Engineer: The target is an SGNH/GDSL hydrolase family protein from an unclassified Pseudoalteromonas.

Target sequence: MNISLIGDSIRMHSQDYTVENLPIDWFVNFPLENCESSNKIVTHISKWLCEPCDIIHINCGLHDIRFNQGASQKVSSITQYQANLKIIFDYLSRLNCKVIWATSTPFNENVHNQHKESKRYLADVIEYNQVSCKLAREYDFTINDLYEQLTDIGYDNLLLDDGLHFNKSGNALIGQLVSESIWACSRYK

Starting minibinder: MAYTPQEVVKIYFVLAVAYMREEGPDDNPALLAYYMKKYKAEHMADIEENGIEGPEEIEEIYEKSLQIHIEFYEAYEEGLEEDEDYWD

In silico complex, binder last:
């Protein structure tokens, strides 16, 4: 079984734990770079998925909602995000692969916005996750709702001091949740 | 029953992840290369002790994987020094 992981730093920081939790004869591939926003994924996804795979696990949204330092607009408007996702999902639907769409993860808004010059708001994550999940269901993709799962488990003690990235326990948990979604997807026809 | 060279390297990768989980710092996700390098000699000895086929191919695949994780570590450390948003 060949698995591809596509995503931002949340994917990158948890990816080794995802590999650890999957069978030894399953191989996991991922870009050596941060996949960043939906804008970058639109232009790079064919390069990242040039090798055959059975299951794709993909997340995207935390870069799109970011207000860069001094910016009055997000990196991607919700309309642009939806348009980018349609392009990405059309491409994924043409591959002979099962697709798992993962929601963007929660964070501590107050800590993040005090720590960093760039800003993010949980209301935007919630809205963007609603749009992306609606689209993923239209494409008949599997949804790994990391946002809901981490919110239900509780993430206060799983974040680093920047309020956004996860500590070791948080990354191991995300790796477990991603691997469980991939395993369940492999069993479903 | 015999593992392929790629599967053997994955077994050693999983062991390195277990060491990183147990011994690693809470705030640096990029240290897998350190554990892969630290335990490489033990893994190569394990190959010889257990008569695992293709030791040269296994070591070659292991080194390629290790180099990828060294590059991740170097990029991570460089990004922390340059900009707090580097690894968003």
């Amino acid at each position: 079984m060949n698995i591809s992981l596509i995503g931002d730093s949340i994917r990158m920081h948890s990816q080794d734990y995802t590999v650890e939790n999957l069978p030894i004869d399953w191989f996991v591939n991922f870009p050596l770079e941060n996949c960043e926003s939906s804008n970058k994924i639109v232009t790079h996804i064919s390069k990242w998925l040039c090798e055959p795979c059975d299951i794709i696990h993909i997340n995207c949204g935390l870069h799109d909602i970011r207000f860069n330092q001094g910016a009055s607009q997000k990196v991607s408007s919700i309309t642009q995000y939806q348009a980018n996702l349609k392009i990405i999902f059309d491409y994924l639907s043409r591959l002979n692969c099962k697709v798992i769409w993962a929601t963007s993860t929660p964070f501590n808004e107050n800590v993040h916005n005090q720590h960093k010059e760039s800003k993010r708001y949980l209301a935007d994550v919630i809205e963007y996750n609603q749009v992306s999940c609606k689209l993923a269901r239209e494409y008949d993709f599997t949804i790994n709702d990391l946002y809901e799962q981490l919110t239900d488990i509780g993430y206060d003690n799983l974040l680093l001091d920047d309020g956004l990235h996860f500590n070791k326990s948080g990354n191991a948990l995300i790796g477990q949740l991603v691997s469980e979604s991939i395993w369940a997807c492999s069993r479903y026809k | 029953m015999a593992y392929t060279p790629q599967e053997v390297v994955k077994i050693y990768f999983v062991l390195a992840v277990a060491y990183m989980r147990e011994e690693g710092p809470d705030d640096n996700p990029a240290l897998l290369a350190y554990y892969m390098k630290k335990y490489k000699a033990e893994h190569m000895a394990d190959i010889e002790e257990n008569g695992i086929e293709g030791p040269e191919e296994i070591e070659e695949i292991y080194e390629k994987s290790l180099q990828i994780h060294i590059e991740f570590y170097e990029a991570y450390e460089e990004g922390l020094e340059e900009d707090e948003d580097y690894w968003d």

Analyst: Every structure and binding outcome here is predicted rather than measured.

Engineer: Evaluate the effect of I68L/D85E on the binder's affinity.

Analyst: Predicted affinity falls sharply. In the binder's tail, D85 forms a salt bridge with target K116 and a hydrogen bond with target S118; the longer glutamate holds neither. In helix 3, leucine only grazes target L32, where isoleucine packed. Contacts elsewhere rearrange too, and neither mutation can be blamed alone.

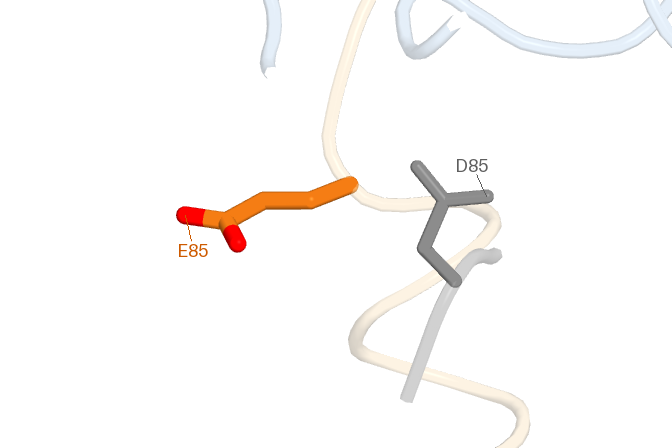
D85E, with the old binder laid onto the new pose: old side chain gray, new orange, and no target residue (otherwise blue) near enough to draw. Dashes in these pictures mark polar contacts in a single prediction; a bond that most other predictions lack is treated as absent in the text.

Engineer: Is the D27E mutant a stronger binder than the starting design?

Analyst: No, it is predicted to be weaker. Lengthening this loop residue improves contact with target L160 but brings its carboxylate near target D161. Repulsion probably outweighs the packing.

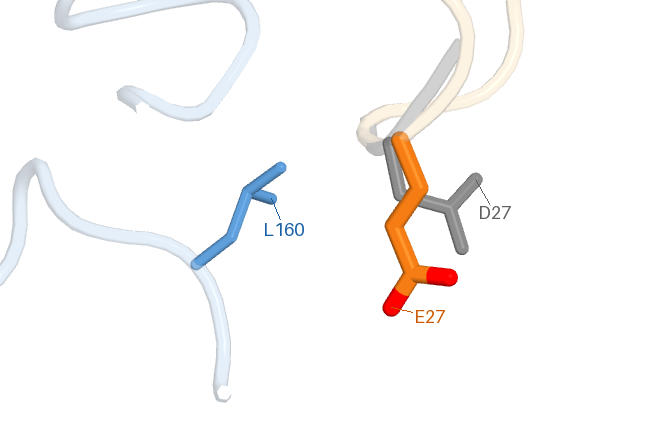
D27E beside target L160.

Engineer: True or false: P29G/L32G would boost affinity.

Analyst: False; predicted affinity drops steeply. Binder P29, in a loop, rests on target H13, and binder L32, in helix 2, on target D16. The mutant has no reliable bound position. Glycines remove both side chains and may loosen the backbone.

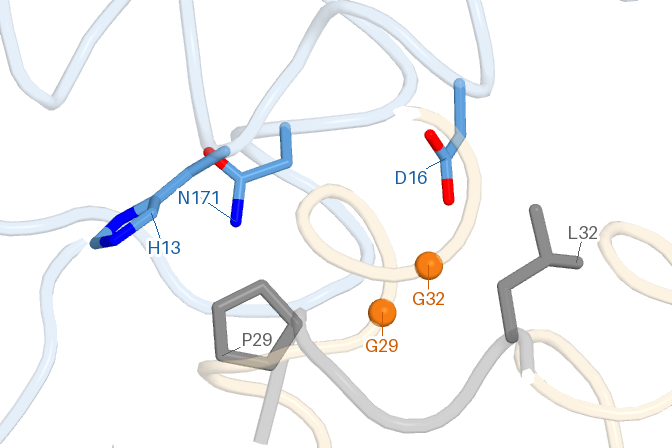
P29G/L32G with target H13, D16 and N171.

Engineer: Predict the outcome of I68W on complex formation.

Analyst: Complex formation is predicted to be favoured. Isoleucine reaches only target L32, whereas tryptophan covers target F30 as well. Its broad ring seems to suit this hydrophobic patch, and the mutant becomes the best design so far.

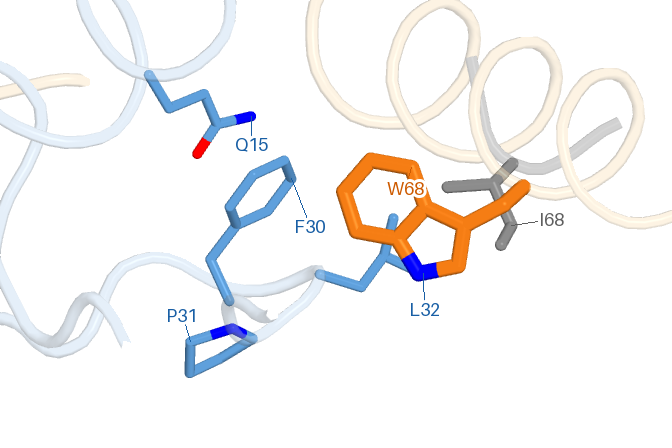
I68W with target Q15, F30, P31 and L32.

Engineer: Does adding E84I disrupt association with the target?

Analyst: Yes, modelled association is disrupted. In the tail, E84 lies against target K116, bonds to it through its own backbone, and hydrogen-bonds to the backbone of target E117. Isoleucine merely brushes that lysine, suggesting that a branched hydrophobic residue fits this polar loop poorly.

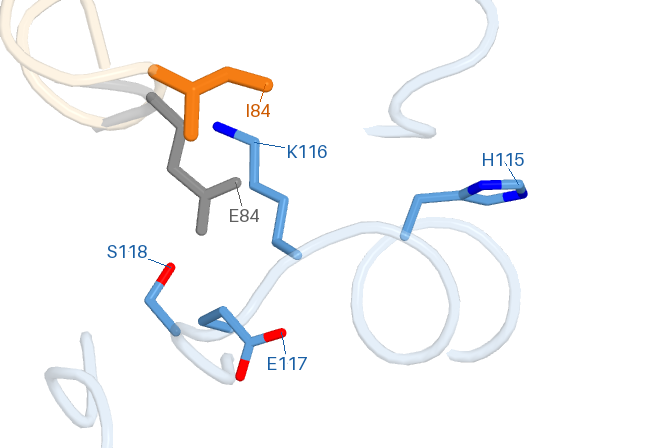
E84I with target H115, K116, E117 and S118.

Engineer: What effect does W68A have on affinity?

Analyst: Computed affinity decreases greatly. Alanine still meets target L32 but loses target F30, which supports the idea that this position needs enough bulk to span both.

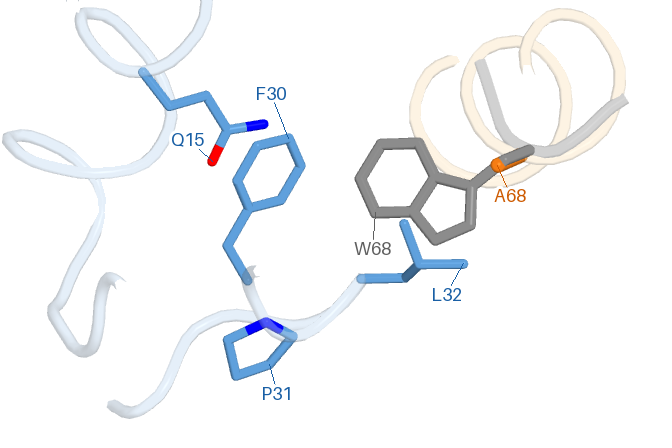
W68A with target Q15, F30, P31 and L32.

Engineer: Is R21E/L32M stronger than the best design so far?

Analyst: Yes, it is predicted to be stronger, and both mutations are carried forward with W68. The contacts don't explain why. Position 21 in helix 1 keeps its packing against target Y17 and its backbone bond to target K168, but trades a salt bridge with target E20 for a like-charge pairing. Binder M32 sits on target D16 as leucine did, and binder K10 loses a bond to the backbone of target L22. Neither mutation can take the credit alone.

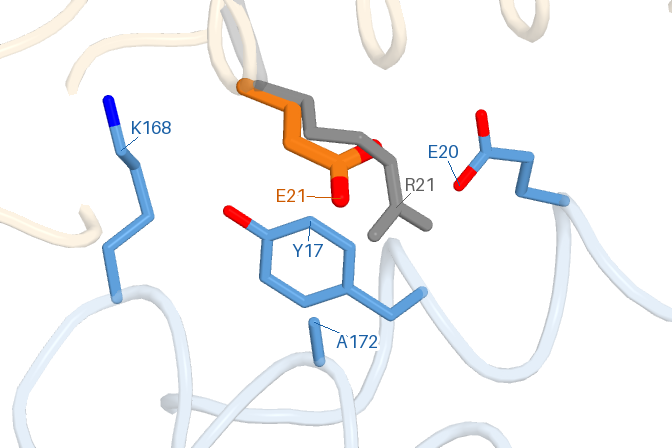
R21E with target Y17, E20, K168 and A172.

Engineer: True or false: E22Q/E84N would raise affinity.

Analyst: False; predicted affinity stays about level, so neither is kept. Position 22 in helix 1 skims target K168 either way. Asparagine at 84 gives up the bonds to target K116 and E117, much as isoleucine did, so polarity may matter more there than those particular bonds.

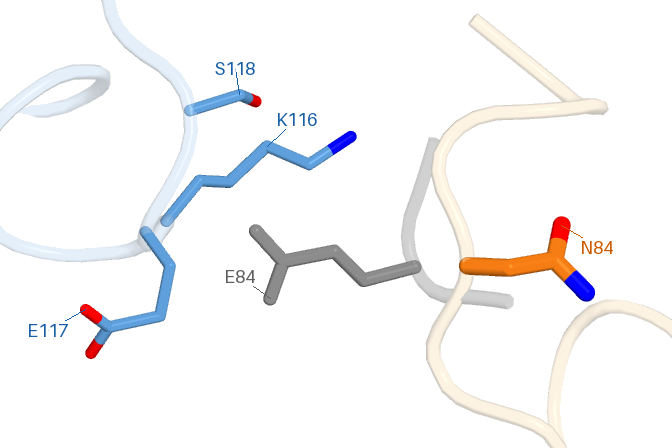
E84N with target K116, E117 and S118.

Engineer: Predict how K10Q/D88N affects complex formation.

Analyst: It is predicted to be strongly disfavoured. In helix 1, K10 bonds to the backbone of target P23 and W26. The binder's last residue, D88, forms salt bridges with target R66, K116 and R120. Neither replacement holds a steady contact, the binder shifts, and its D85 loses its bonds too. Losing either charge, or both, could be responsible.

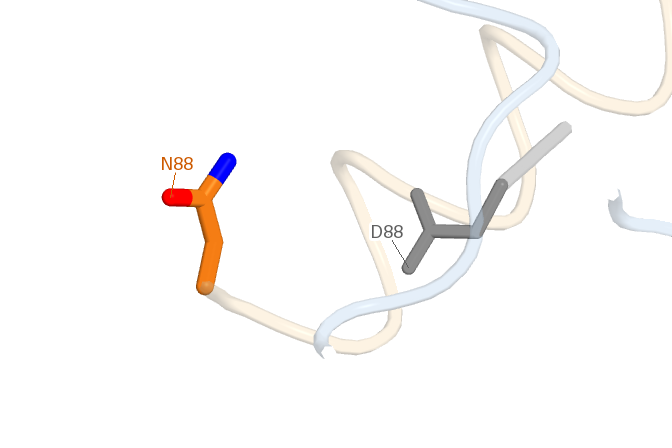
D88N, with the old binder laid onto the new pose and no target residue near enough to draw.

Engineer: Does E21R/F72Q disrupt association?

Analyst: Yes, severely, in the prediction. Arginine restores the salt bridge to target E20. In helix 3, glutamine keeps contact with target L32 and bonds to target Q15, but loses phenylalanine's packing against target M12. Burying that methionine may be worth more than the new bond, though the reversal at 21 could contribute.

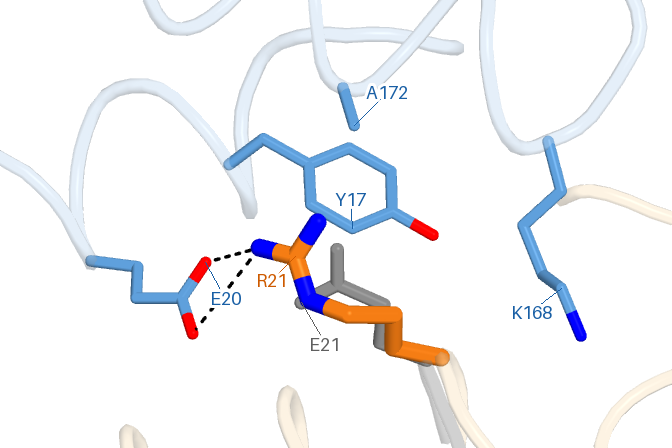
E21R with target Y17, E20, K168 and A172.

Engineer: Evaluate the effect of F13L/E71P on affinity.

Analyst: Expected affinity decreases sharply. Binder F13 lies across target D16 and V19, and binder E71 against target L32. The mutant cannot be placed with confidence. Proline may distort helix 3, while leucine offers less packing surface on helix 1.

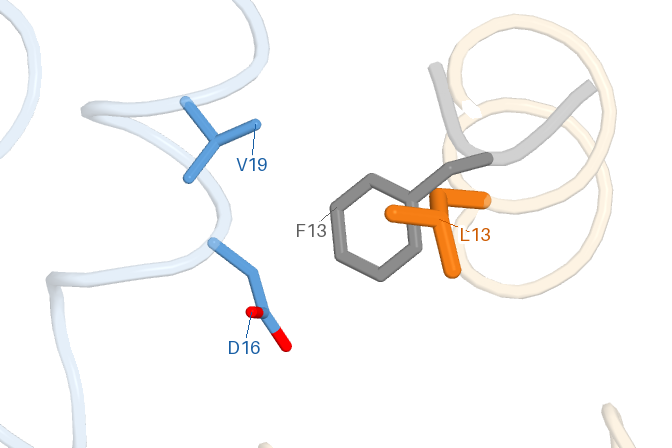
F13L with target D16 and V19.

Engineer: Does M20L/F72P make a stronger binder?

Analyst: No, it is predicted to be much weaker. Binder M20, in helix 1, normally meets target Y17, and binder F72 meets target M12 and L32. The new contacts are uncertain, but proline removes both an aromatic ring and a backbone hydrogen-bond donor from helix 3, a plausible cause.

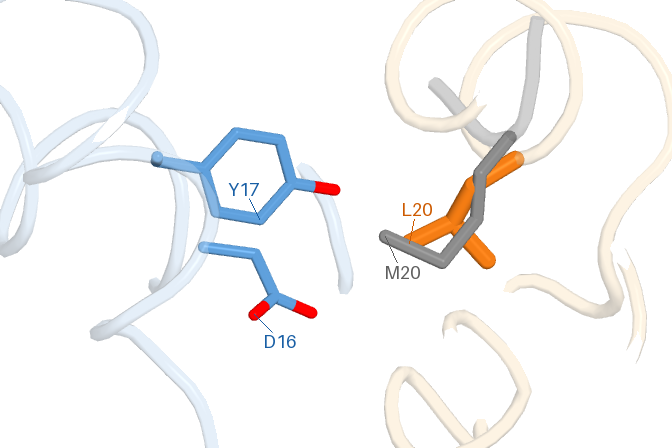
M20L with target D16 and Y17.

Engineer: True or false: D85A/D88P would boost affinity.

Analyst: False; computed affinity goes down. Alanine loses the links to target R66, K116 and S118. Proline only grazes the site where D88 made salt bridges and bonded through its backbone to target S9, N34 and H63. This basic patch appears to want acidic partners.

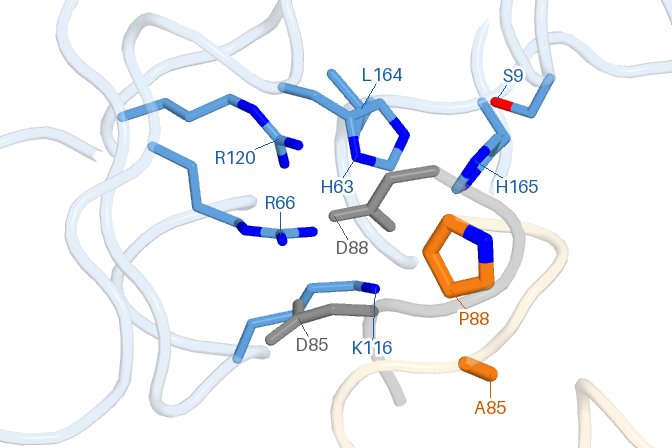
D85A/D88P with target residues including S9, H63, R66, K116 and R120.

Engineer: What is the outlook for complex formation with F72L/Y86W?

Analyst: It is predicted to be heavily disfavoured. Leucine hardly reaches target M12 and L32, so hydrophobicity without the ring may not suffice. In the tail, W86 also loses tyrosine's backbone bond to target N34, and binder D88 loses its packing against target L164, so the cost may be shared.

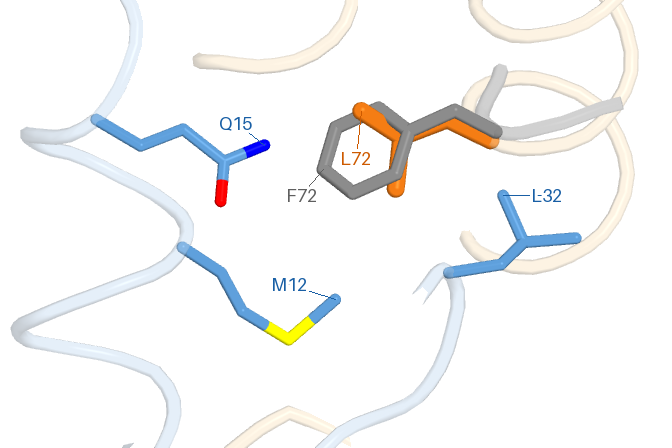
F72L with target M12, Q15 and L32.

Engineer: Does E21Q/P25E disrupt association?

Analyst: Yes, modelled association is badly disrupted. Binder E21 contacts target Y17 and K168, while binder P25 only brushes that lysine. No trustworthy complex emerges, so contacts cannot explain the loss. Proline may be shaping the loop in which binder G24 and D26 bond to target K168.

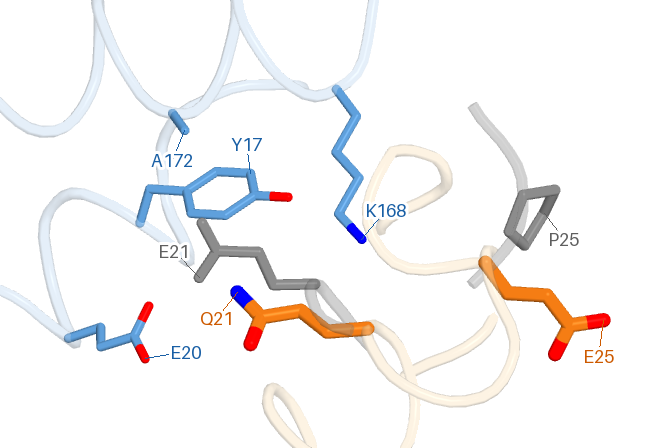
E21Q/P25E with target Y17, E20, K168 and A172.

Engineer: How does E22P/F72M affect affinity?

Analyst: Predicted affinity decreases greatly, and the binding geometry is unresolved. Binder E22 scarcely meets target K168, but proline could disturb helix 1. Methionine also puts a flexible chain in place of the ring that lay on target M12 and L32. The effects cannot be separated.

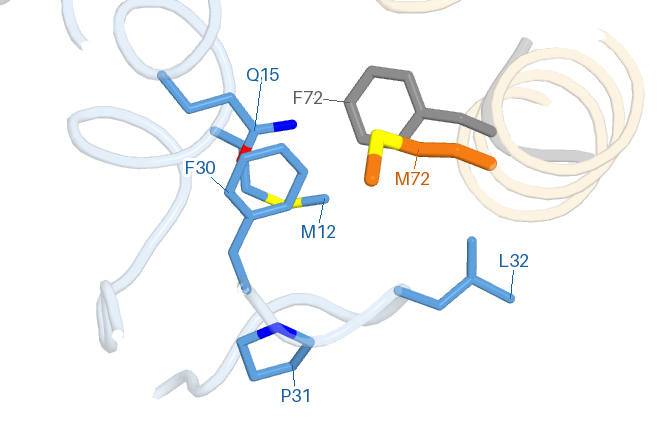
F72M with target residues including M12, Q15 and L32.

Engineer: Is V14I/E84K stronger than the best design so far?

Analyst: No, it is predicted to be roughly equivalent and is not kept. In helix 1, isoleucine rests on target E20 as valine did. Lysine at 84 keeps only the backbone bond to target K116, and binder D88 loses its bond to target H63. A negative charge at 84 seems dispensable.

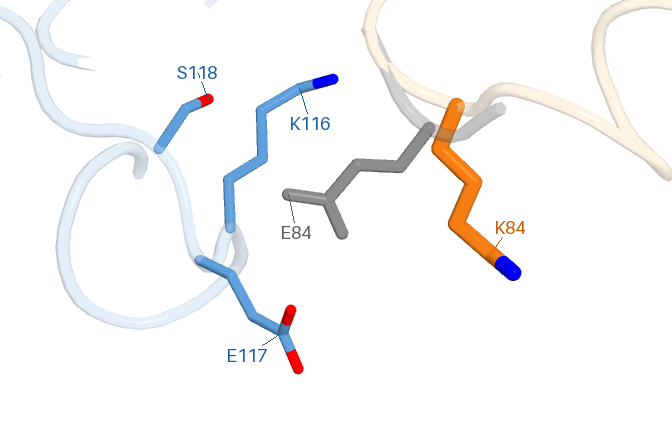
E84K with target K116, E117 and S118.

Engineer: True or false: E7R/E71D would improve affinity.

Analyst: False; expected affinity goes down. Arginine in helix 1 removes a like-charge pairing with target D25, but also most of the packing against target I24 and D25. Binder D71 still meets target L32, while binder F72 loses that contact and binder Y86 its bond to target N34. These losses may outweigh any relief from repulsion.

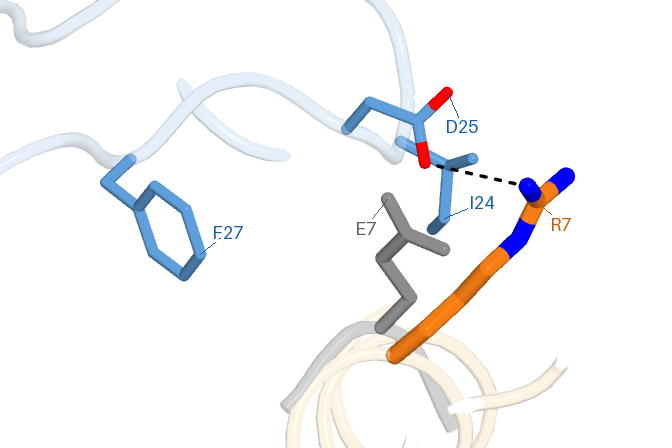
E7R with target I24, D25 and F27.

Engineer: Which design is best overall?

Analyst: R21E/L32M/I68W, which has a confidently modelled interface and is predicted to bind far better than the start.

Final sequence: MAYTPQEVVKIYFVLAVAYMEEEGPDDNPALMAYYMKKYKAEHMADIEENGIEGPEEIEEIYEKSLQWHIEFYEAYEEGLEEDEDYWD

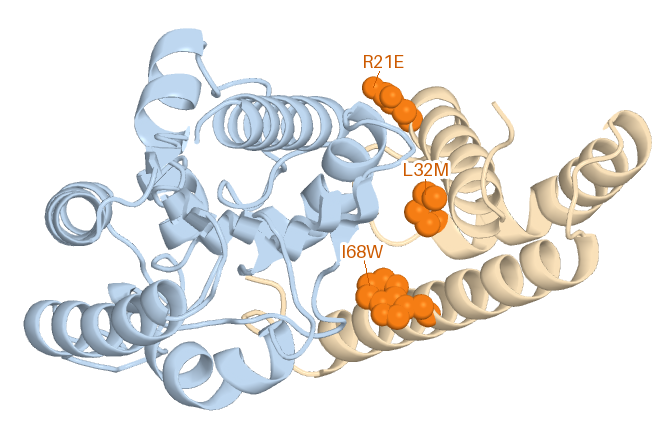
The final complex, target pale blue and binder pale orange, with the R21E/L32M/I68W side chains as orange spheres.

Engineer: What does this target want from a binder?

Analyst: The predictions favour large aromatics on helix 3: W68 over target F30 and L32, the clearest single gain, and probably F72 over target M12 and L32. They also favour an acidic tail, with D85 and D88 facing target R66, K116 and R120, while binder position 84 appears to accept varied polar residues.

On helix 1, they favour keeping K10 for bonds to the target's backbone and F13 and M20 for packing, and they favour E21 together with M32 on helix 2. All of that evidence comes from paired mutations, as does the case for binder F72, D85 and D88.

Designs are predicted to fare worse with prolines in the helices, glycines at 29 and 32, isoleucine at 84, or a longer acid at 27 approaching target D161. Removing an apparent charge clash is no guarantee of a predicted gain, especially when packing is lost with it.